The target is a thioesterase domain-containing protein from Corynebacterium.

Target sequence: MDHRFGSEPITSPLTDDELEGINAVNQGLANTLGIAITYVSRDRTEGYVDVTPQHHQVTGIANGGLYCSIGETLGSIAAVAYSGAGAVGMSNYTDLLGSVEDGRIDAVALPVHTGRTTHLWRVEMYHEAKLVATTNLKLMILREGR

Starting minibinder sequence: PESLSKLVPDVKAAGQVEVNGYTFAKGDDVYIELAPSGVKFMLNVERRVLIVRRPNGSARFYELTEEQAEELVDALEEAMAQ

All structures described here, and all gains, losses and neutral effects, are computed rather than measured.

The first design carries A59S, at a strand 6 alanine that only grazes target T38, E46 and D106. Predicted affinity is higher, and this becomes the best design so far, the parent and point of comparison for what follows. Serine also brushes target R104, while binder I32 gains contact with target E128. A small hydroxyl plausibly suits these polar surroundings.

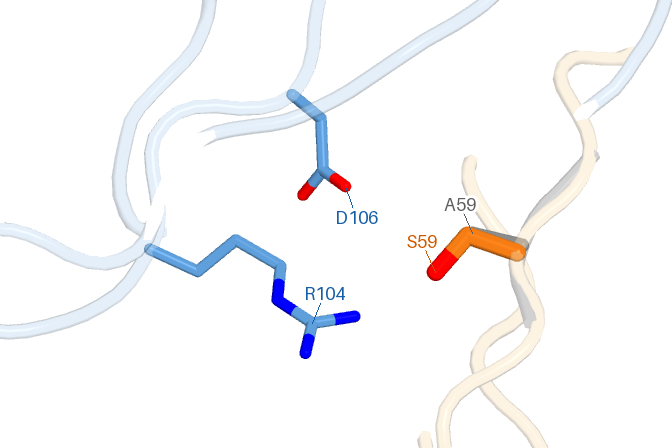
A59S beside target R104 and D106, with the old side chain gray, the new one orange and target residues blue. Here and below, any dashes link polar atoms that lie close in one sampled model; only those that persist from model to model count as bonds in the text.

R60F replaces a strand 6 arginine that lies against target Y39 and forms a salt bridge with target E46. The design ranks far lower, with no reliable placement on the target. An aromatic ring cannot pair with a carboxylate as arginine does, which may explain the loss.

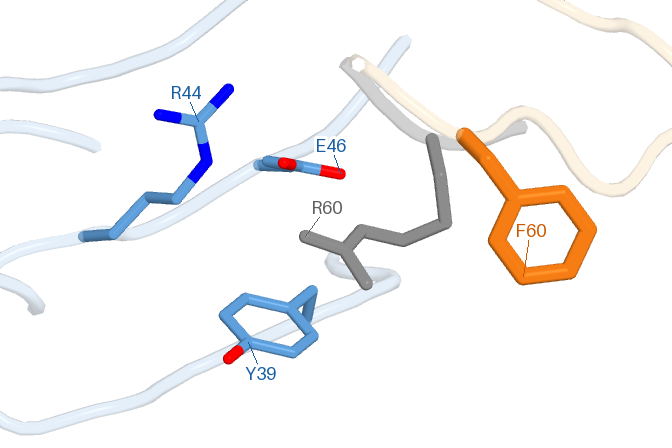
R60F with target Y39, R44 and E46.

On strand 5, I51Y alters an isoleucine that rests against target D106 and Y126. The mutation is predicted to destabilize the complex severely. No dependable bound arrangement emerges; the space may be too tight for a phenol ring.

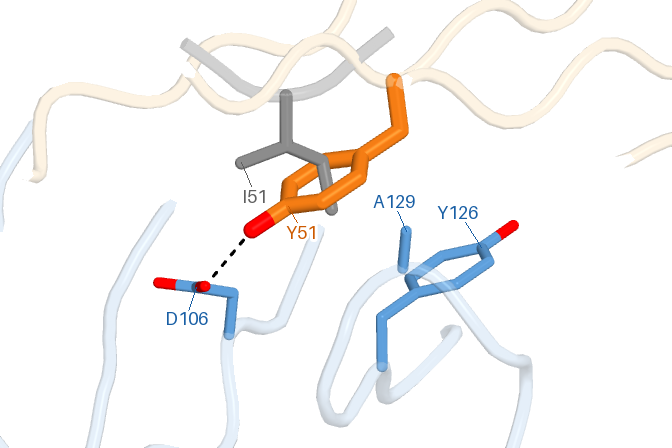
I51Y with target D106, Y126 and A129.

The next design combines I32M, R60N and F61G. Binder I32 touches target E128, and R60 pairs with target E46. Binder F61 contacts target E46, D106, A107, V108 and Y126, and its backbone hydrogen-bonds to E46. Predicted affinity is much lower, and the binding mode is uncertain. Losing both the ring and the salt bridge is a likely cause, although the individual effects cannot be separated.

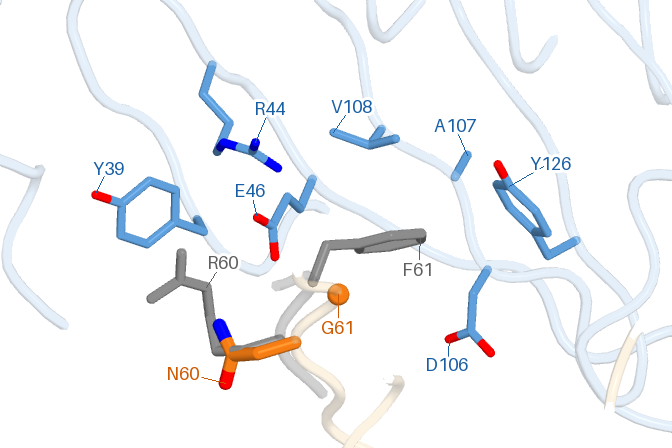
F61G and R60N, superimposed on the earlier complex, with target Y39, R44, E46, D106, A107, V108 and Y126.

E33M, V49R and S58I change strands 3, 5 and 6 together. Of the old residues, only V49 has a steady partner, target Y126. This design ranks higher, and all three mutations are carried forward. R49 keeps the tyrosine contact and adds a salt bridge to target E124, I58 meets target T38, and M33 makes no lasting contact. Binder R47 loses touch with target L131. Either new interaction could contribute, but this comparison isolates neither.

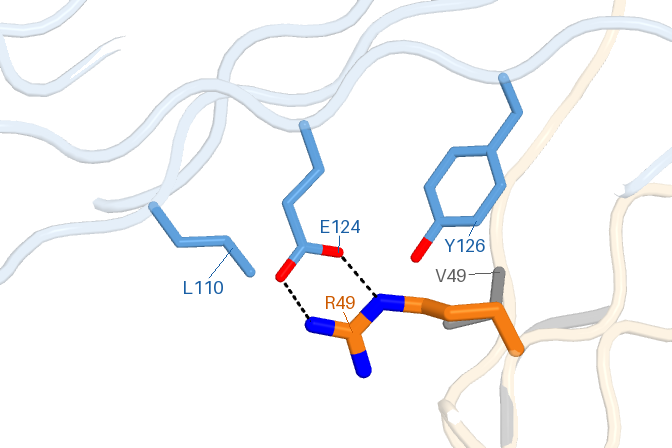
V49R with target L110, E124 and Y126.

I51D puts a carboxylate where the binder's isoleucine meets target D106 and Y126. Predicted affinity is far lower than for the best design so far, and the binder cannot be placed with confidence. Aspartate probably gives up nonpolar contact while bringing negative charge close to target D106.

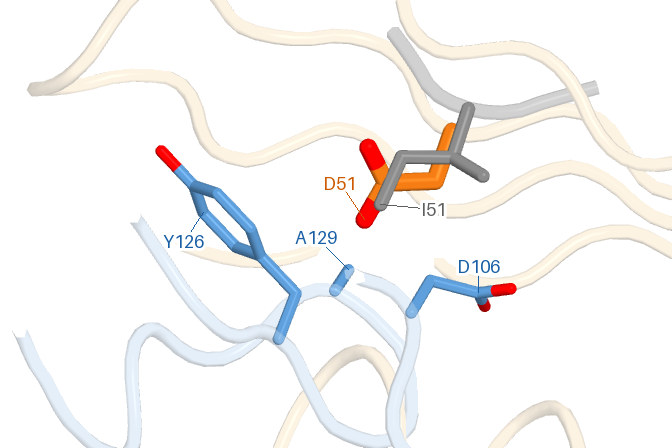
I51D, superimposed on the earlier complex, with target D106, Y126 and A129.

I51R brings a positive charge to the same site beside target D106 and Y126. The design ranks far lower and yields no trustworthy arrangement. Although arginine could in principle pair with the aspartate, the tyrosine, aspartate and arginine results together suggest a need for a compact, nonpolar side chain.

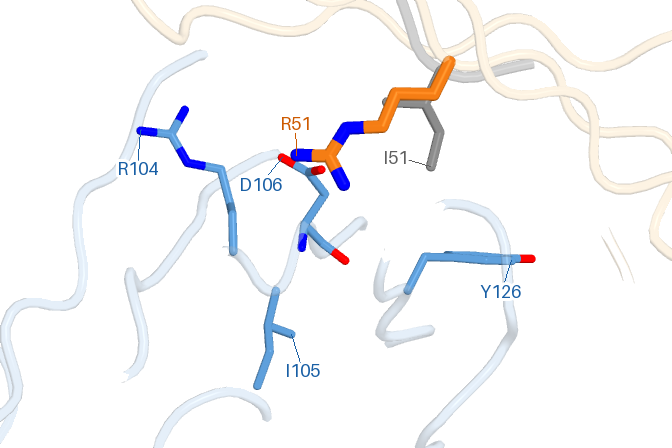
I51R, superimposed on the earlier complex, with target R104, I105, D106 and Y126.

In R60W, an indole replaces the arginine that contacts target Y39 and E46. This is predicted to destabilize the complex. Tryptophan finds no steady partner, binder I58 leaves target T38, and the backbone hydrogen bond from binder F61 to target E46 disappears. As with phenylalanine, aromatic surface seems a poor substitute for the salt bridge, even though it removes a like charge near target R44.

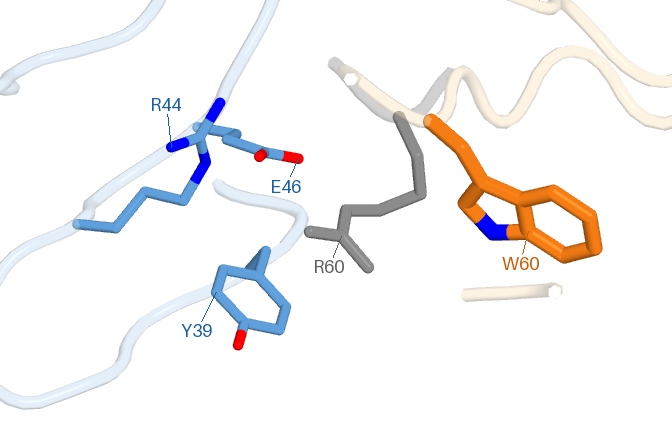
R60W with target Y39, R44 and E46.

F61W enlarges the strand 6 ring that sits among target E46, D106, A107, V108 and Y126. Predicted affinity is lower. Tryptophan reaches the same residues but loses the backbone hydrogen bond. Binder I51 and I58 part from target Y126 and T38, respectively, and a hydrogen bond from binder S59 to target D106, present in the best design so far, is lost. The larger ring appears to fit at its neighbors' expense.

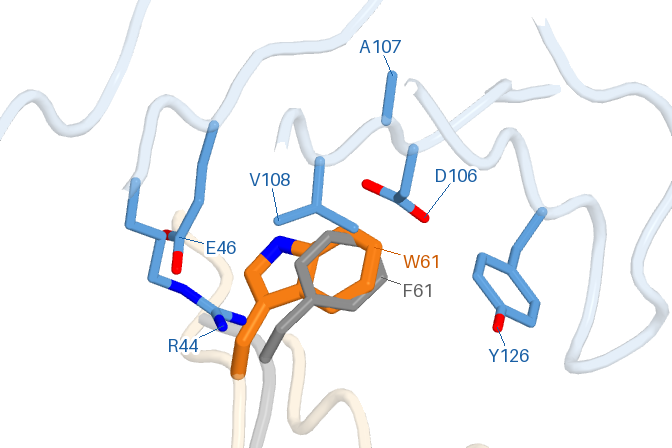
F61W with target R44, E46, D106, A107, V108 and Y126.

V30Q, R53S and E63W come as a set. Binder V30 lies against target A129 and K130, while R53 and E63 form salt bridges with target D106 and R44, respectively. The combination ranks much lower, and its bound geometry is unresolved. Removing the charge pairs may be responsible, but no single mutation can be blamed.

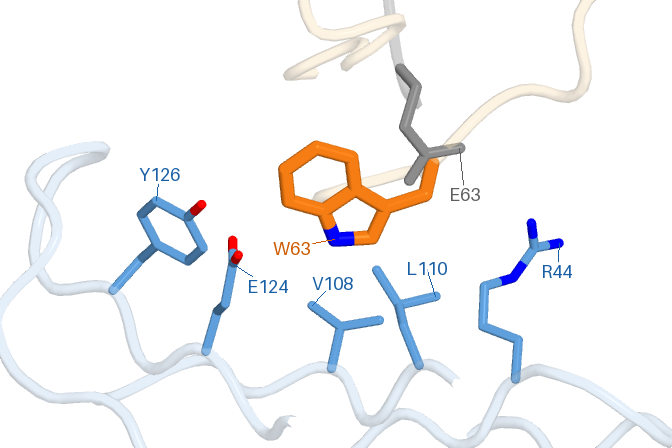
E63W with target R44, V108, L110, E124 and Y126.

Another design joins K40H, I51Y and E63Q. Binder K40 pairs with target E128, I51 touches target D106 and Y126, and E63 pairs with target R44. Strong destabilization of the complex is predicted, with no reliable structure to inspect. Since I51Y alone has a similar effect in an earlier design, this says little about the other two mutations.

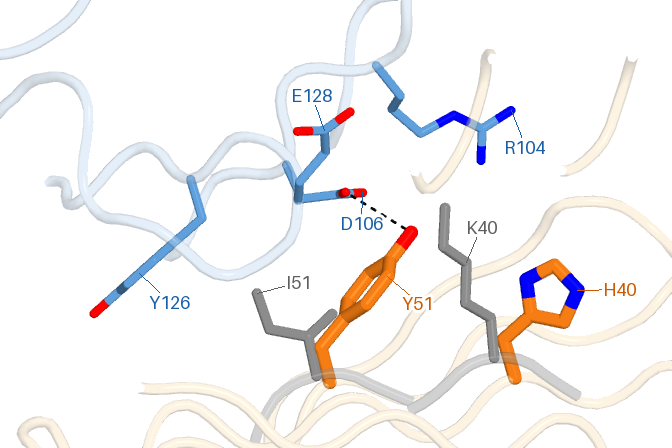
I51Y and K40H with target R104, D106, Y126 and E128.

F61V substitutes a short, branched side chain for the ring spanning target E46, D106, A107, V108 and Y126. The design ranks lower. Valine retains side-chain contact only with target V108, although its backbone hydrogen-bonds to target R44 and E46, and binder E63 now touches target L110. These additions apparently do not repay the lost surface.

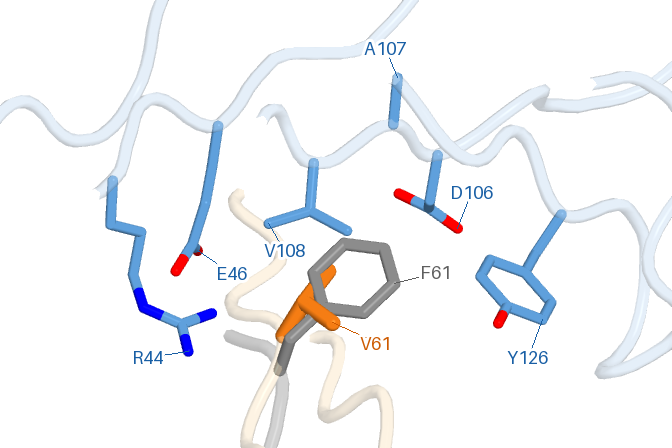
F61V with target R44, E46, D106, A107, V108 and Y126.

On strand 4, M42W replaces a methionine resting on target A129. Predicted affinity is much lower. Tryptophan touches both target A129 and E128, but E128 loses its contact with binder I32 and its salt bridge with binder K40. The bulky ring probably displaces interactions worth more than the one it adds.

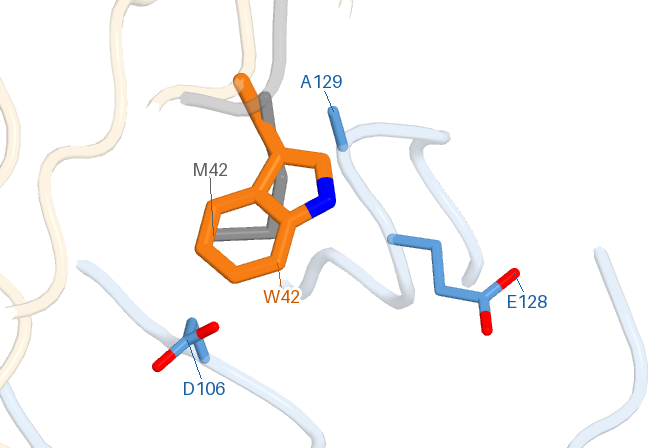
M42W with target D106, E128 and A129.

R47E reverses the charge of a binder loop residue that pairs with target E124, touches Y126 and lies near R122. Predicted affinity is essentially unchanged, and the mutation is not kept. Glutamate contacts target Y126 and L131 but sits near the like charge of E124, while binder F61 gains a backbone hydrogen bond to target R44. With both an acid and a base nearby, either charge may meet offsetting attraction and repulsion.

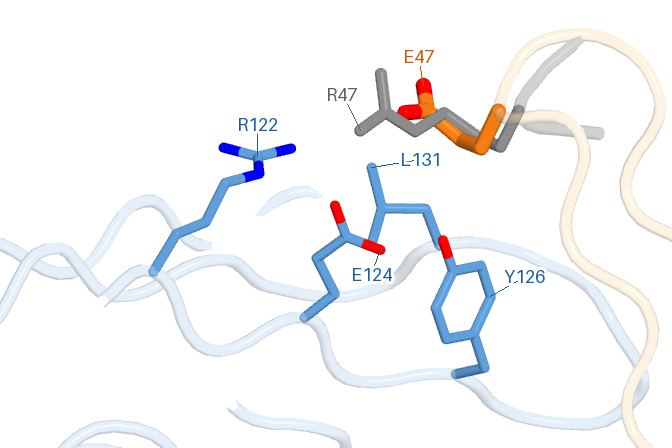
R47E with target R122, E124, Y126 and L131.

F61M puts a flexible chain in place of the ring that contacts target E46, D106, A107, V108 and Y126. The mutation is predicted to destabilize the complex. Methionine preserves these side-chain contacts except the one with E46, and its backbone hydrogen-bonds to target R44 and E46. With so much retained, the difference may lie in how closely a flat phenyl ring matches the surface.

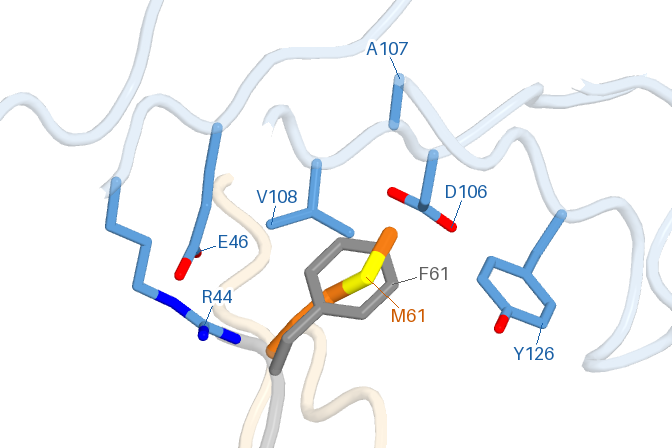
F61M with target R44, E46, D106, A107, V108 and Y126.

G57Q, S59D and R60V all fall on strand 6. The backbone of G57 hydrogen-bonds to target R104, S59 hydrogen-bonds to target D106, and R60 contacts target Y39 and pairs with E46. The design ranks far lower and has no convincing binding mode. Adding an acid and removing a base opposite target D106 and E46 is plausibly unfavorable, though the glycine replacement may also matter.

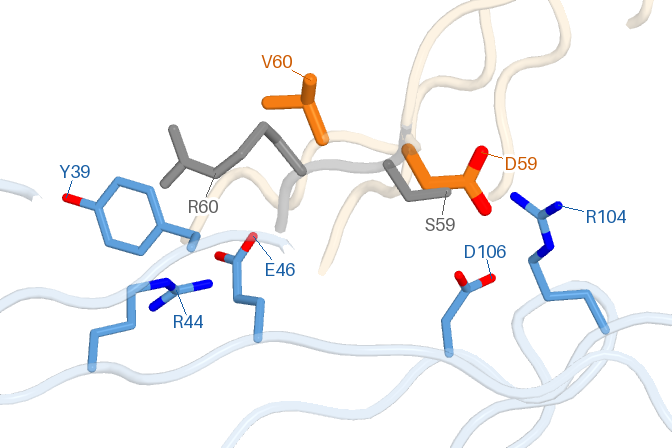
S59D and R60V with target Y39, R44, E46, R104 and D106.

V8P changes a binder loop valine that has no steady contact with the target. It is predicted to stabilize the complex and joins the best design so far. Proline settles against target E128 and K130, binder K6 reaches target D102, and binder D10 forms a salt bridge with target K130. By restricting the backbone, proline may hold the whole segment in a shape that meets the target.

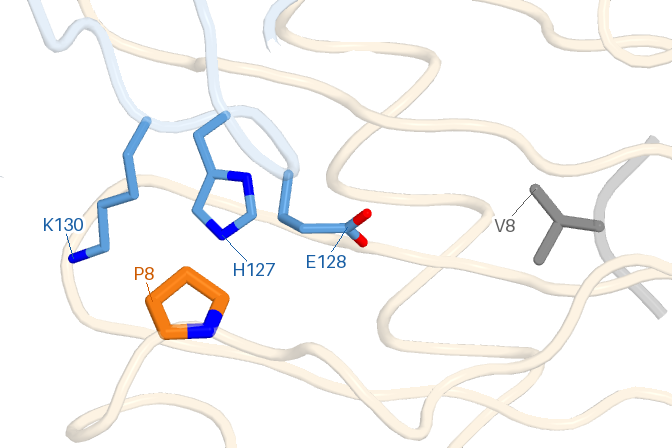
V8P, with the old binder superimposed on the new complex, beside target H127, E128 and K130.

R53Y replaces a strand 5 arginine that forms a salt bridge with target D106 and lies against target R104 despite their like charges. Predicted affinity is far lower. Tyrosine touches both residues and hydrogen-bonds to D106, but binder K40 loses its salt bridge to target E128 and binder I58 leaves target T38. A neutral hydrogen bond seems unable to stand in for the charge pair.

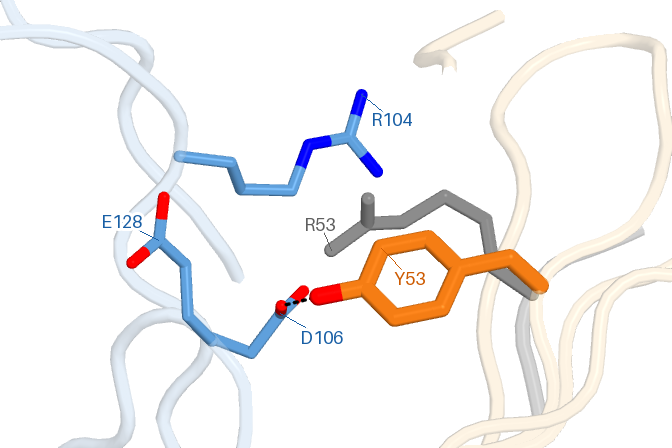
R53Y with target R104, D106 and E128.

R49V restores the starting valine where arginine pairs with target E124, touches Y126 and lies near R122. The design ranks about the same, and arginine stays. Valine keeps only the contact with target Y126. The salt bridge therefore seems to add little here, perhaps because target R122 repels the arginine. This suggests, without proving, that the earlier gain owes more to S58I or E33M.

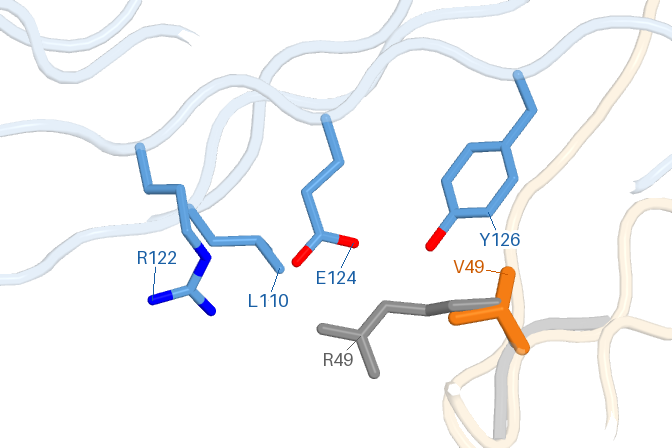
R49V with target L110, R122, E124 and Y126.

The best design overall carries V8P, E33M, V49R, S58I and A59S. It ranks far higher than the start, and its interface is predicted with confidence.

Final sequence: PESLSKLPPDVKAAGQVEVNGYTFAKGDDVYIMLAPSGVKFMLNVERRRLIVRRPNGISRFYELTEEQAEELVDALEEAMAQ

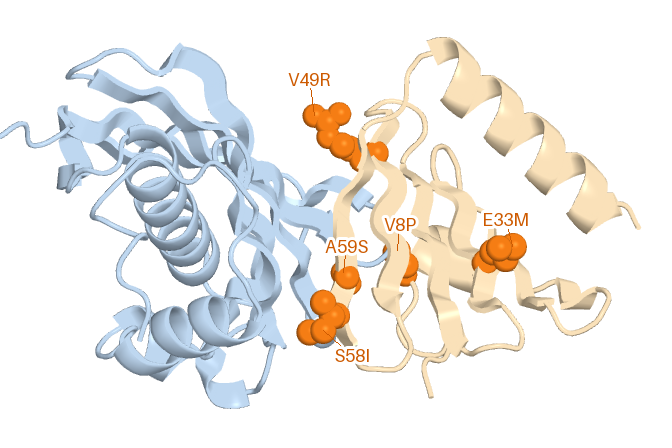
The final complex, with the target pale blue, the binder pale orange and side chains that differ from the start as orange spheres.

The predictions favor a binder that covers the target strands around D106, V108 and Y126 with closely fitted nonpolar side chains: isoleucine at binder position 51 and phenylalanine at 61. Beside these, they favor arginines at binder positions 53 and 60, paired with target D106 and E46, and a small polar serine at 59. Around target E128, A129 and K130, the preferred arrangement has proline at binder position 8 and methionine at 42, leaving room for binder I32 and K40 to reach E128. Binder positions 47 and 49 are more tolerant, each giving up a salt bridge at little predicted cost. The changes to avoid are charge or aromatic bulk at 51, aromatic replacements at 53 and 60, a larger or nonaromatic side chain at 61, and tryptophan at 42, where an added contact comes with the loss of neighboring ones.